Target, a KTSC domain-containing protein from the Terrabacteria group: MILNIKEDRTMQMIDVDSSMLSSVGYDSATQTLRTVFNSGKTYDYFKVSQEVYDELIASESKGRYMRDEIIDMYSYQQVKRKSKY

Starting design, a 93-residue minibinder: MNLGLSEEEVRALPEDFRRFYLKFVRMVERLIERMREKGGVTLAEFLAAFEKMIRRMRIGRANLLPDTEESRRLFERLRRRAYEILYRAFLAQ

Computed backbone of the complex, before any changes:
């Protein structure tokens, strides 16, 4: 579906070396930061600017950046597995 | 550390306001730590870092708290107290 393609765009994910995160991704069109935690859980954070994402990527400790700058600063939703429909 | 609320006042806050307050406290503590890790900062670096922190906390307020006079008043109270604490830490470096 054409509309679903735009809404279902798979975010490009980058593997990271972190005690907290396995991978991160960012969609500038929706300002959505996606994080996969080492627990296996995935969260989307909303209204995250490109500047903030660039800082996360450049940080020496992504876990500390997440705790300081992202967690408890942005609304979020856990990403659930897509239903078979 | 506190930013001008007693423990009792913090417990009396609505949950979203309490989480925001505690996050603000943590951000002030982190800025102090960063200044110490650098072995001190210039005044220009201090002011830039403070303004950046405040810009981030203003975003957090807009994202997480209702847009009410109460949330704006809390924010301004915390901003002023944060500046006092951070400037003292800057002078003591």
């Amino acid at each position: 579906m054409i509309l679903n393609i735009k809404e279902d765009r798979t975010m490009q994910m980058i593997d990271v070396d972190s005690s907290m995160l396995s991978s991160v991704g960012y969609d500038s069109a929706t300002q959505t930061l996606r994080t996969v935690f080492n627990s296996g859980k995935t969260y989307d954070y909303f209204k995250v600017s490109q500047e903030v994402y660039d800082e996360l990527i450049a940080s020496e400790s992504k876990g500390r950046y997440m705790r300081d700058e992202i967690i408890d600063m942005y609304s979020y939703q856990q990403v659930k597995r897509k239903s078979k429909y | 550390m506190n930013l001008g609320l007693s423990e009792e006042e913090v417990r009396a806050l609505p949950e979203d306001f309490r989480r925001f307050y505690l996050k603000f406290v943590r951000m002030v503590e982190r800025l102090i730590e960063r200044m110490r890790e650098k072995g001190g900062v210039t005044l220009a670096e201090f002011l830039a870092a403070f303004e950046k922190m405040i810009r981030r906390m203003r975003i957090g307020r807009a994202n997480l708290l209702p847009d009410t006079e109460e949330s704006r008043r809390l924010f301004e109270r915390l901003r002023r107290r944060a500046y006092e604490i951070l400037y003292r830490a800057f002078l003591a470096q």

The target site combines acidic residues on helices (Glu51, Glu55, Asp68 and Glu69) with a loop carrying Ile71, Asp72, Met73 and Tyr74. The binder meets it with its second and third helices. All structures and binding outcomes here are computed predictions, not measurements. Each variant is compared with the parent sequence, the best design up to that point.

## Arg30Tyr

Binder Arg30, in helix 2, rests against target Asp68 and forms a salt bridge with it, but also lies near the positive target Arg64. Does binding survive Arg30Tyr intact?

No, predicted binding weakens sharply, and the change is dropped. The variant has no reliable placement on the target. The salt bridge is probably worth more than any relief from repulsion.

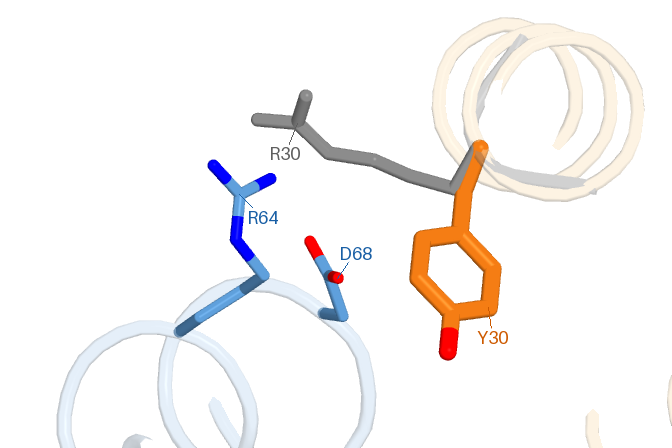
Arg30Tyr laid onto the parent's pose near target Arg64 and Asp68, with the old side chain gray, the new orange and target residues blue. Each close-up shows one of several predicted models, with close polar atoms joined by dashes; the text counts only contacts that most of the models share.

## Gly60Ala

Binder Gly60, in helix 3, only grazes target Met73. How does Gly60Ala compare with the parent sequence?

It is predicted to outperform the parent and is carried forward. Ala60 packs against Met73, suggesting that its methyl group fills a small hydrophobic gap. The gain comes despite lost packing between binder Met27 and target Asp68, and between binder Ile59 and target Tyr74.

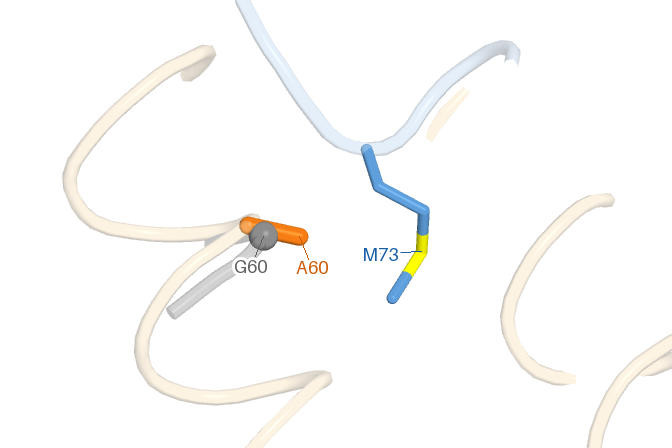
Gly60Ala beside target Met73.

## Glu69Pro

The binder's own Glu69, in helix 4, makes no consistent contact with the target. Does Glu69Pro give a better binder?

No, the two are predicted to be on par, so the parent stays. Pro69 also makes no lasting contact. Proline often disrupts helices, but this position appears to tolerate it.

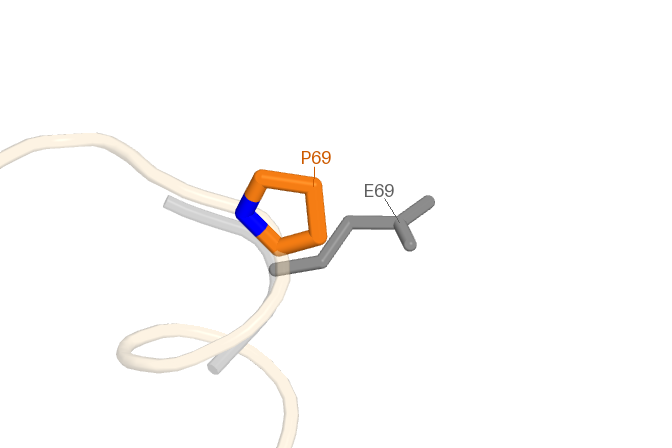
Glu69Pro on the binder, with no target residue close enough to draw.

## Arg19His

Binder Arg19, in helix 2, forms a salt bridge with target Asp72 in the parent. Should Arg19His go into affinity maturation?

No; it is predicted to undermine binding. His19 hydrogen-bonds to Asp72, but a shorter, mostly neutral side chain probably cannot replace arginine's charge attraction.

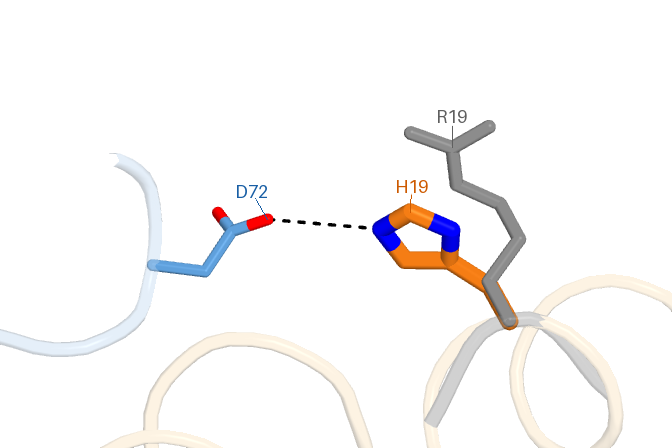
Arg19His near target Asp72, with the parent laid onto the variant's pose.

## Lys52Gln

Binder Lys52, in helix 3, makes a salt bridge with target Glu55. Does binding hold up after Lys52Gln?

No, it is expected to weaken, and lysine stays. Gln52 finds no steady partner, and binder Arg56 loses its bridge to target Glu51. Binder Leu64 gains packing against target Tyr74, apparently too little to offset the lost charge pairs.

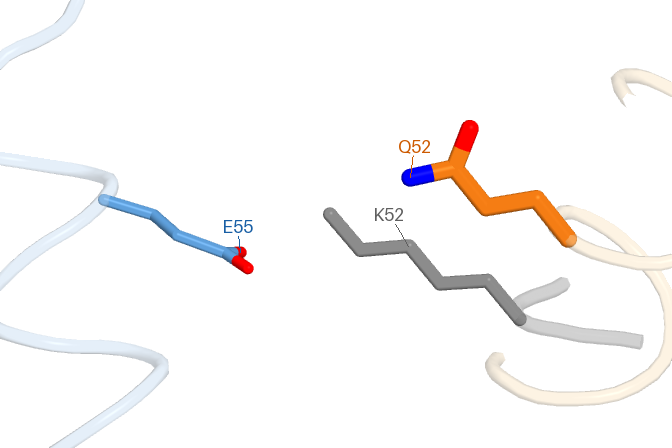
Lys52Gln with target Glu55.

## Asn63Ile

Binder Asn63, in helix 3, hydrogen-bonds to the backbone of target Met73. How does Asn63Ile affect the design?

It is predicted to fall far below the parent and is set aside. No dependable bound arrangement emerges. Isoleucine's side chain cannot form hydrogen bonds, so the change likely removes an anchor on the target loop.

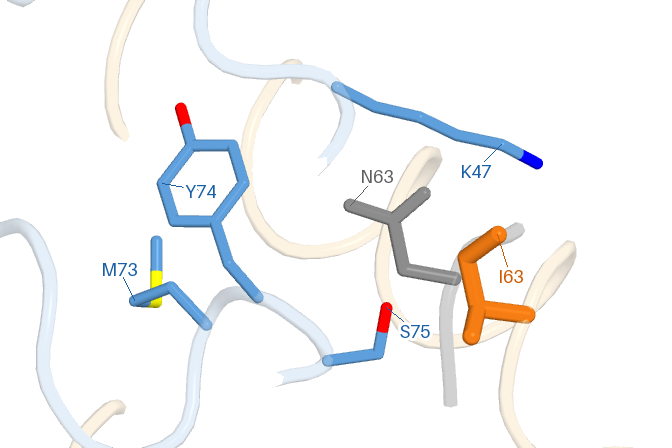
Asn63Ile laid onto the parent's pose near target Lys47, Met73, Tyr74 and Ser75.

## Arg56Phe

Binder Arg56, in helix 3, forms salt bridges with target Glu51, Glu55 and Glu69. Is the Arg56Phe version a better binder?

No, it is a much poorer one in the prediction, and arginine remains. Its position on the target is uncertain. An uncharged aromatic ring presumably leaves the clustered glutamates without their shared positive partner.

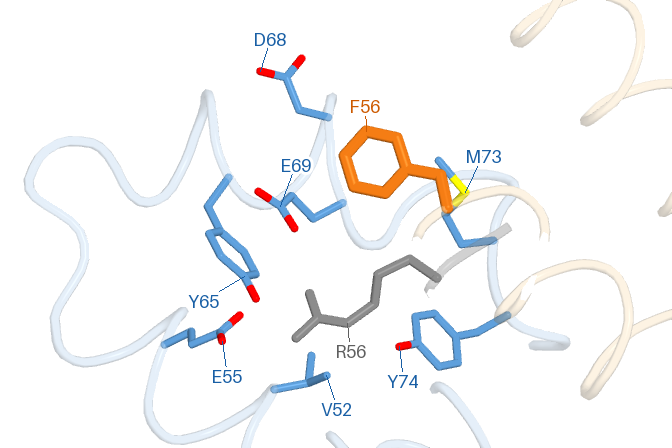
Arg56Phe among target residues including Val52, Glu55, Tyr65 and Glu69.

## Ala60Arg

Binder Ala60 sits against target Met73. Does Ala60Arg belong in affinity maturation?

No; it severely undermines predicted binding, so alanine stays. The complex cannot be modeled with confidence. Since alanine beats both glycine and arginine, this spot seems to have room for a small nonpolar group but not a long, charged one.

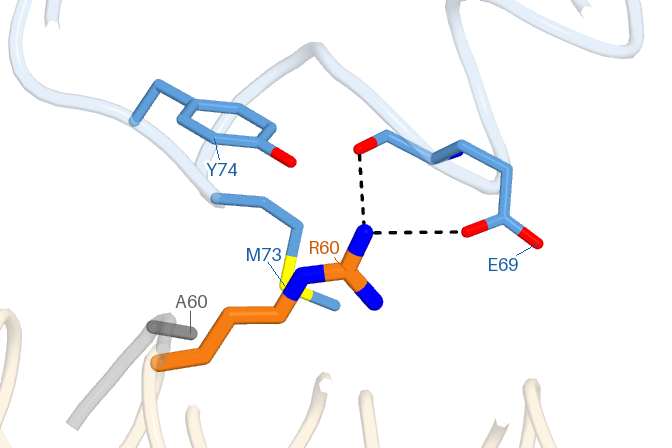
Ala60Arg with target Glu69, Met73 and Tyr74.

## Lys23Gln

Binder Lys23, in helix 2, hydrogen-bonds to the backbone of target Arg67, Asp68 and Ile71 while lying against target Asp72 and Met73. Does binding withstand Lys23Gln?

No, computed binding drops steeply, and the parent stands. The variant settles into no convincing pose. Lysine's charged tip can engage several backbone carbonyls where a target helix ends, a role that shorter, neutral glutamine probably cannot fill.

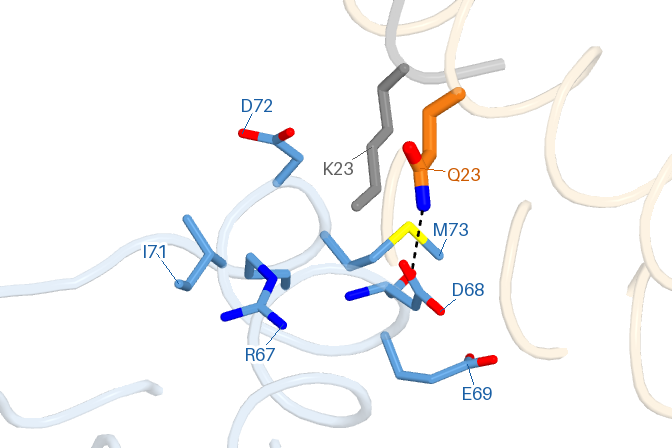
Lys23Gln with target residues including Arg67, Asp68, Ile71, Asp72 and Met73.

## Glu37Arg

Binder Glu37, in helix 2, forms a salt bridge with target Arg64. How does Glu37Arg measure up to the parent sequence?

It is predicted to underperform and is not kept. Arg37 puts a positive charge near Arg64, likely turning attraction into repulsion. Even a largely acidic site calls for matching charges locally.

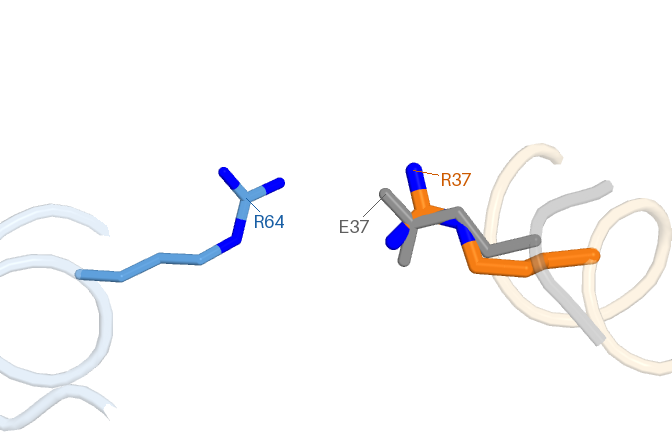
Glu37Arg beside target Arg64.

## Ala82Gly

Binder Ala82, in helix 4, has no regular partner on the target. Does Ala82Gly make a better binder?

No, predicted binding is about equal, and alanine is retained. Gly82 likewise has no partner. Binder Leu64 gains packing against target Tyr74, without evident benefit overall.

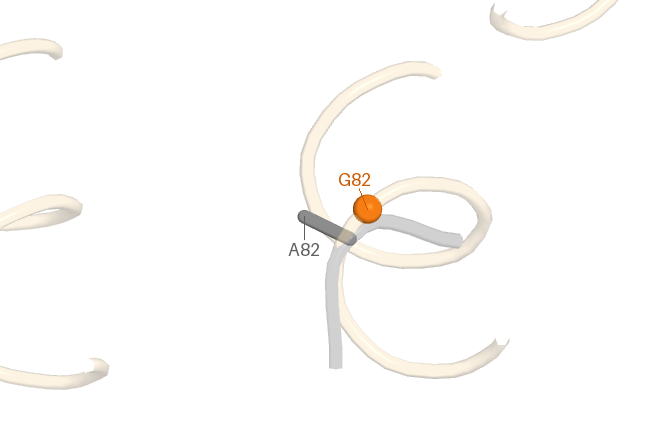
Ala82Gly, with no target residue near enough to show.

## Phe17Leu

Binder Phe17, in helix 2, does not steadily touch the target. Should Phe17Leu go into affinity maturation?

Yes; it boosts predicted binding and joins Gly60Ala in the parent sequence. Leu17 makes no steady contact either, though binder Leu64 gains packing against target Tyr74. That contact also appears with Lys52Gln and Ala82Gly, neither an improvement, so the contacts alone do not explain this result.

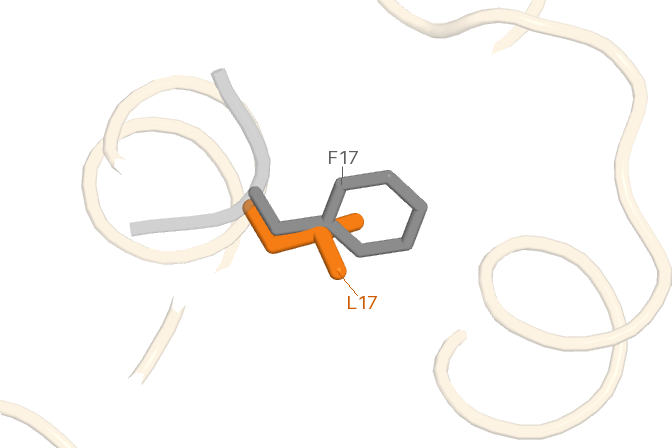
Phe17Leu, with no target residue within drawing range.

## Met27Arg

Binder Met27, in helix 2, lightly brushes target Asp68, Glu69 and Met73. Does binding come through Met27Arg intact?

No, modeled binding is far weaker, and the change is discarded. No trustworthy pose is available to explain why. A positive charge would seem to suit the nearby acids, but arginine's broad guanidinium group may not fit.

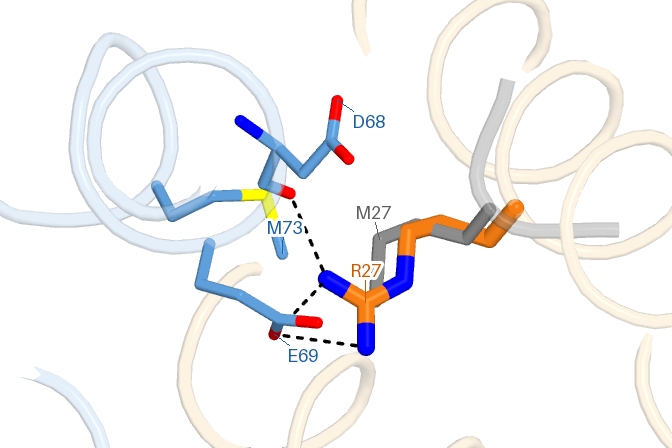
Met27Arg with target Asp68, Glu69 and Met73.

## Arg56Met

In the current parent, binder Arg56 bridges target Glu51, Glu55 and Glu69 and leans on target Val52. How does Arg56Met fare?

It is expected to underperform by a wide margin, so arginine stays. The binder cannot be placed reliably. Flexible methionine and rigid phenylalanine both do badly here, suggesting that hydrophobic bulk cannot substitute for the salt bridges.

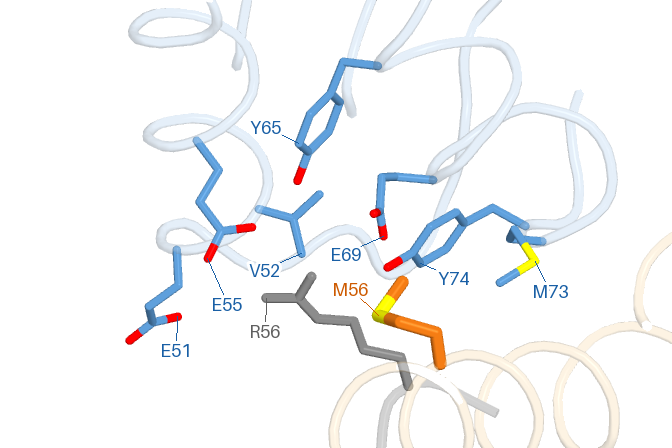
Arg56Met among target residues including Glu51, Val52, Glu55 and Glu69.

## Met27Lys

Binder Met27 has only glancing contact with target Asp68, Glu69 and Met73. Is the Met27Lys version a better binder?

Yes, it is predicted to be better and becomes the parent sequence. Lys27 forms a salt bridge with target Glu69, and binder Leu64 gains packing against target Asp72. Arginine carries the same charge, so lysine's advantage probably lies in a compact tip that reaches the acid without crowding.

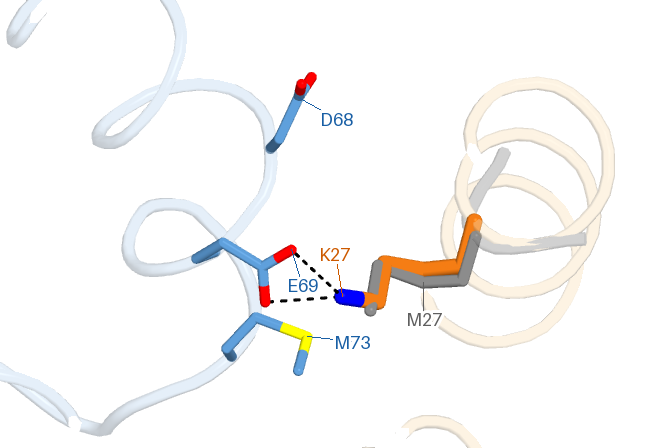
Met27Lys with target Asp68, Glu69 and Met73.

## Tyr83Phe

Binder Tyr83, in helix 4, makes no persistent target contact. Is Tyr83Phe worth including in affinity maturation?

It is optional; predicted binding seems unaffected, and the parent is kept. Phe83 also lacks a steady contact, so the hydroxyl appears dispensable.

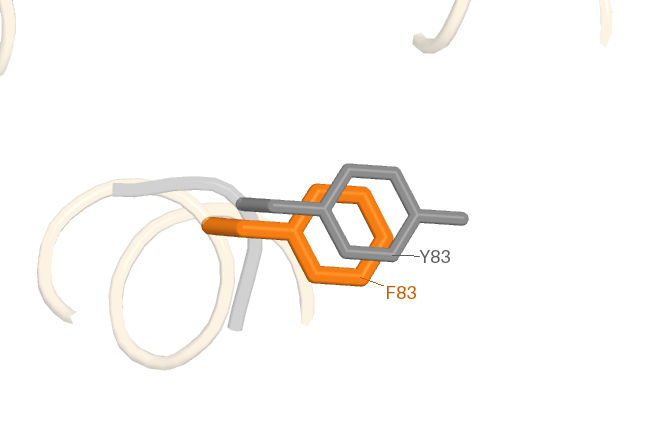
Tyr83Phe, with no target residue close enough to appear.

## What the predictions favor

The best design combines Phe17Leu, Met27Lys and Gly60Ala. It is predicted to bind far better than the starting design, with a confidently modeled interface.

Its sequence: MNLGLSEEEVRALPEDLRRFYLKFVRKVERLIERMREKGGVTLAEFLAAFEKMIRRMRIARANLLPDTEESRRLFERLRRRAYEILYRAFLAQ

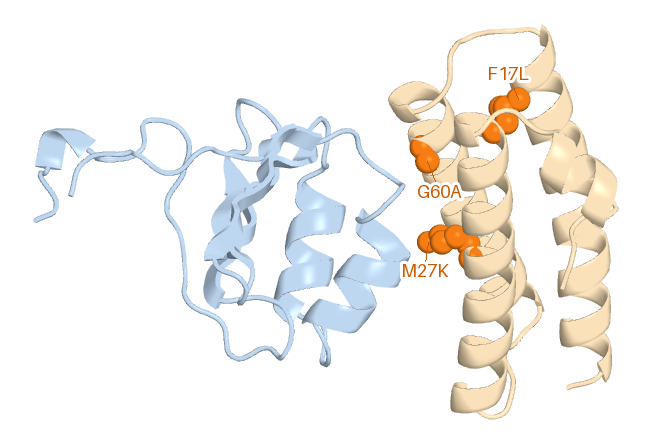
The final complex, with the target pale blue, the binder pale orange and side chains that differ from the start as orange spheres.

The predictions favor positive side chains placed precisely against the target's acids. On the binder, Arg56 is central, reaching target Glu51, Glu55 and Glu69, supported by binder Arg55, Lys52 and Lys27 respectively. Binder Arg30 pairs with target Asp68. Arginine is also preferred at binder position 19, near target Asp72, and glutamate at 37, near target Arg64.

At the target loop, they favor backbone hydrogen bonds from binder Lys23 and Asn63, with nonpolar packing around target Met73 from binder Met57, Leu64 and a small Ala60. Leucine is preferred at binder position 17 for unclear reasons, while the changes tried in helix 4 make little difference.

They argue against neutralizing or reversing the paired charges, replacing the residues that grip the target backbone, and putting arginine at binder position 27 or 60, where fit appears to matter as well as charge.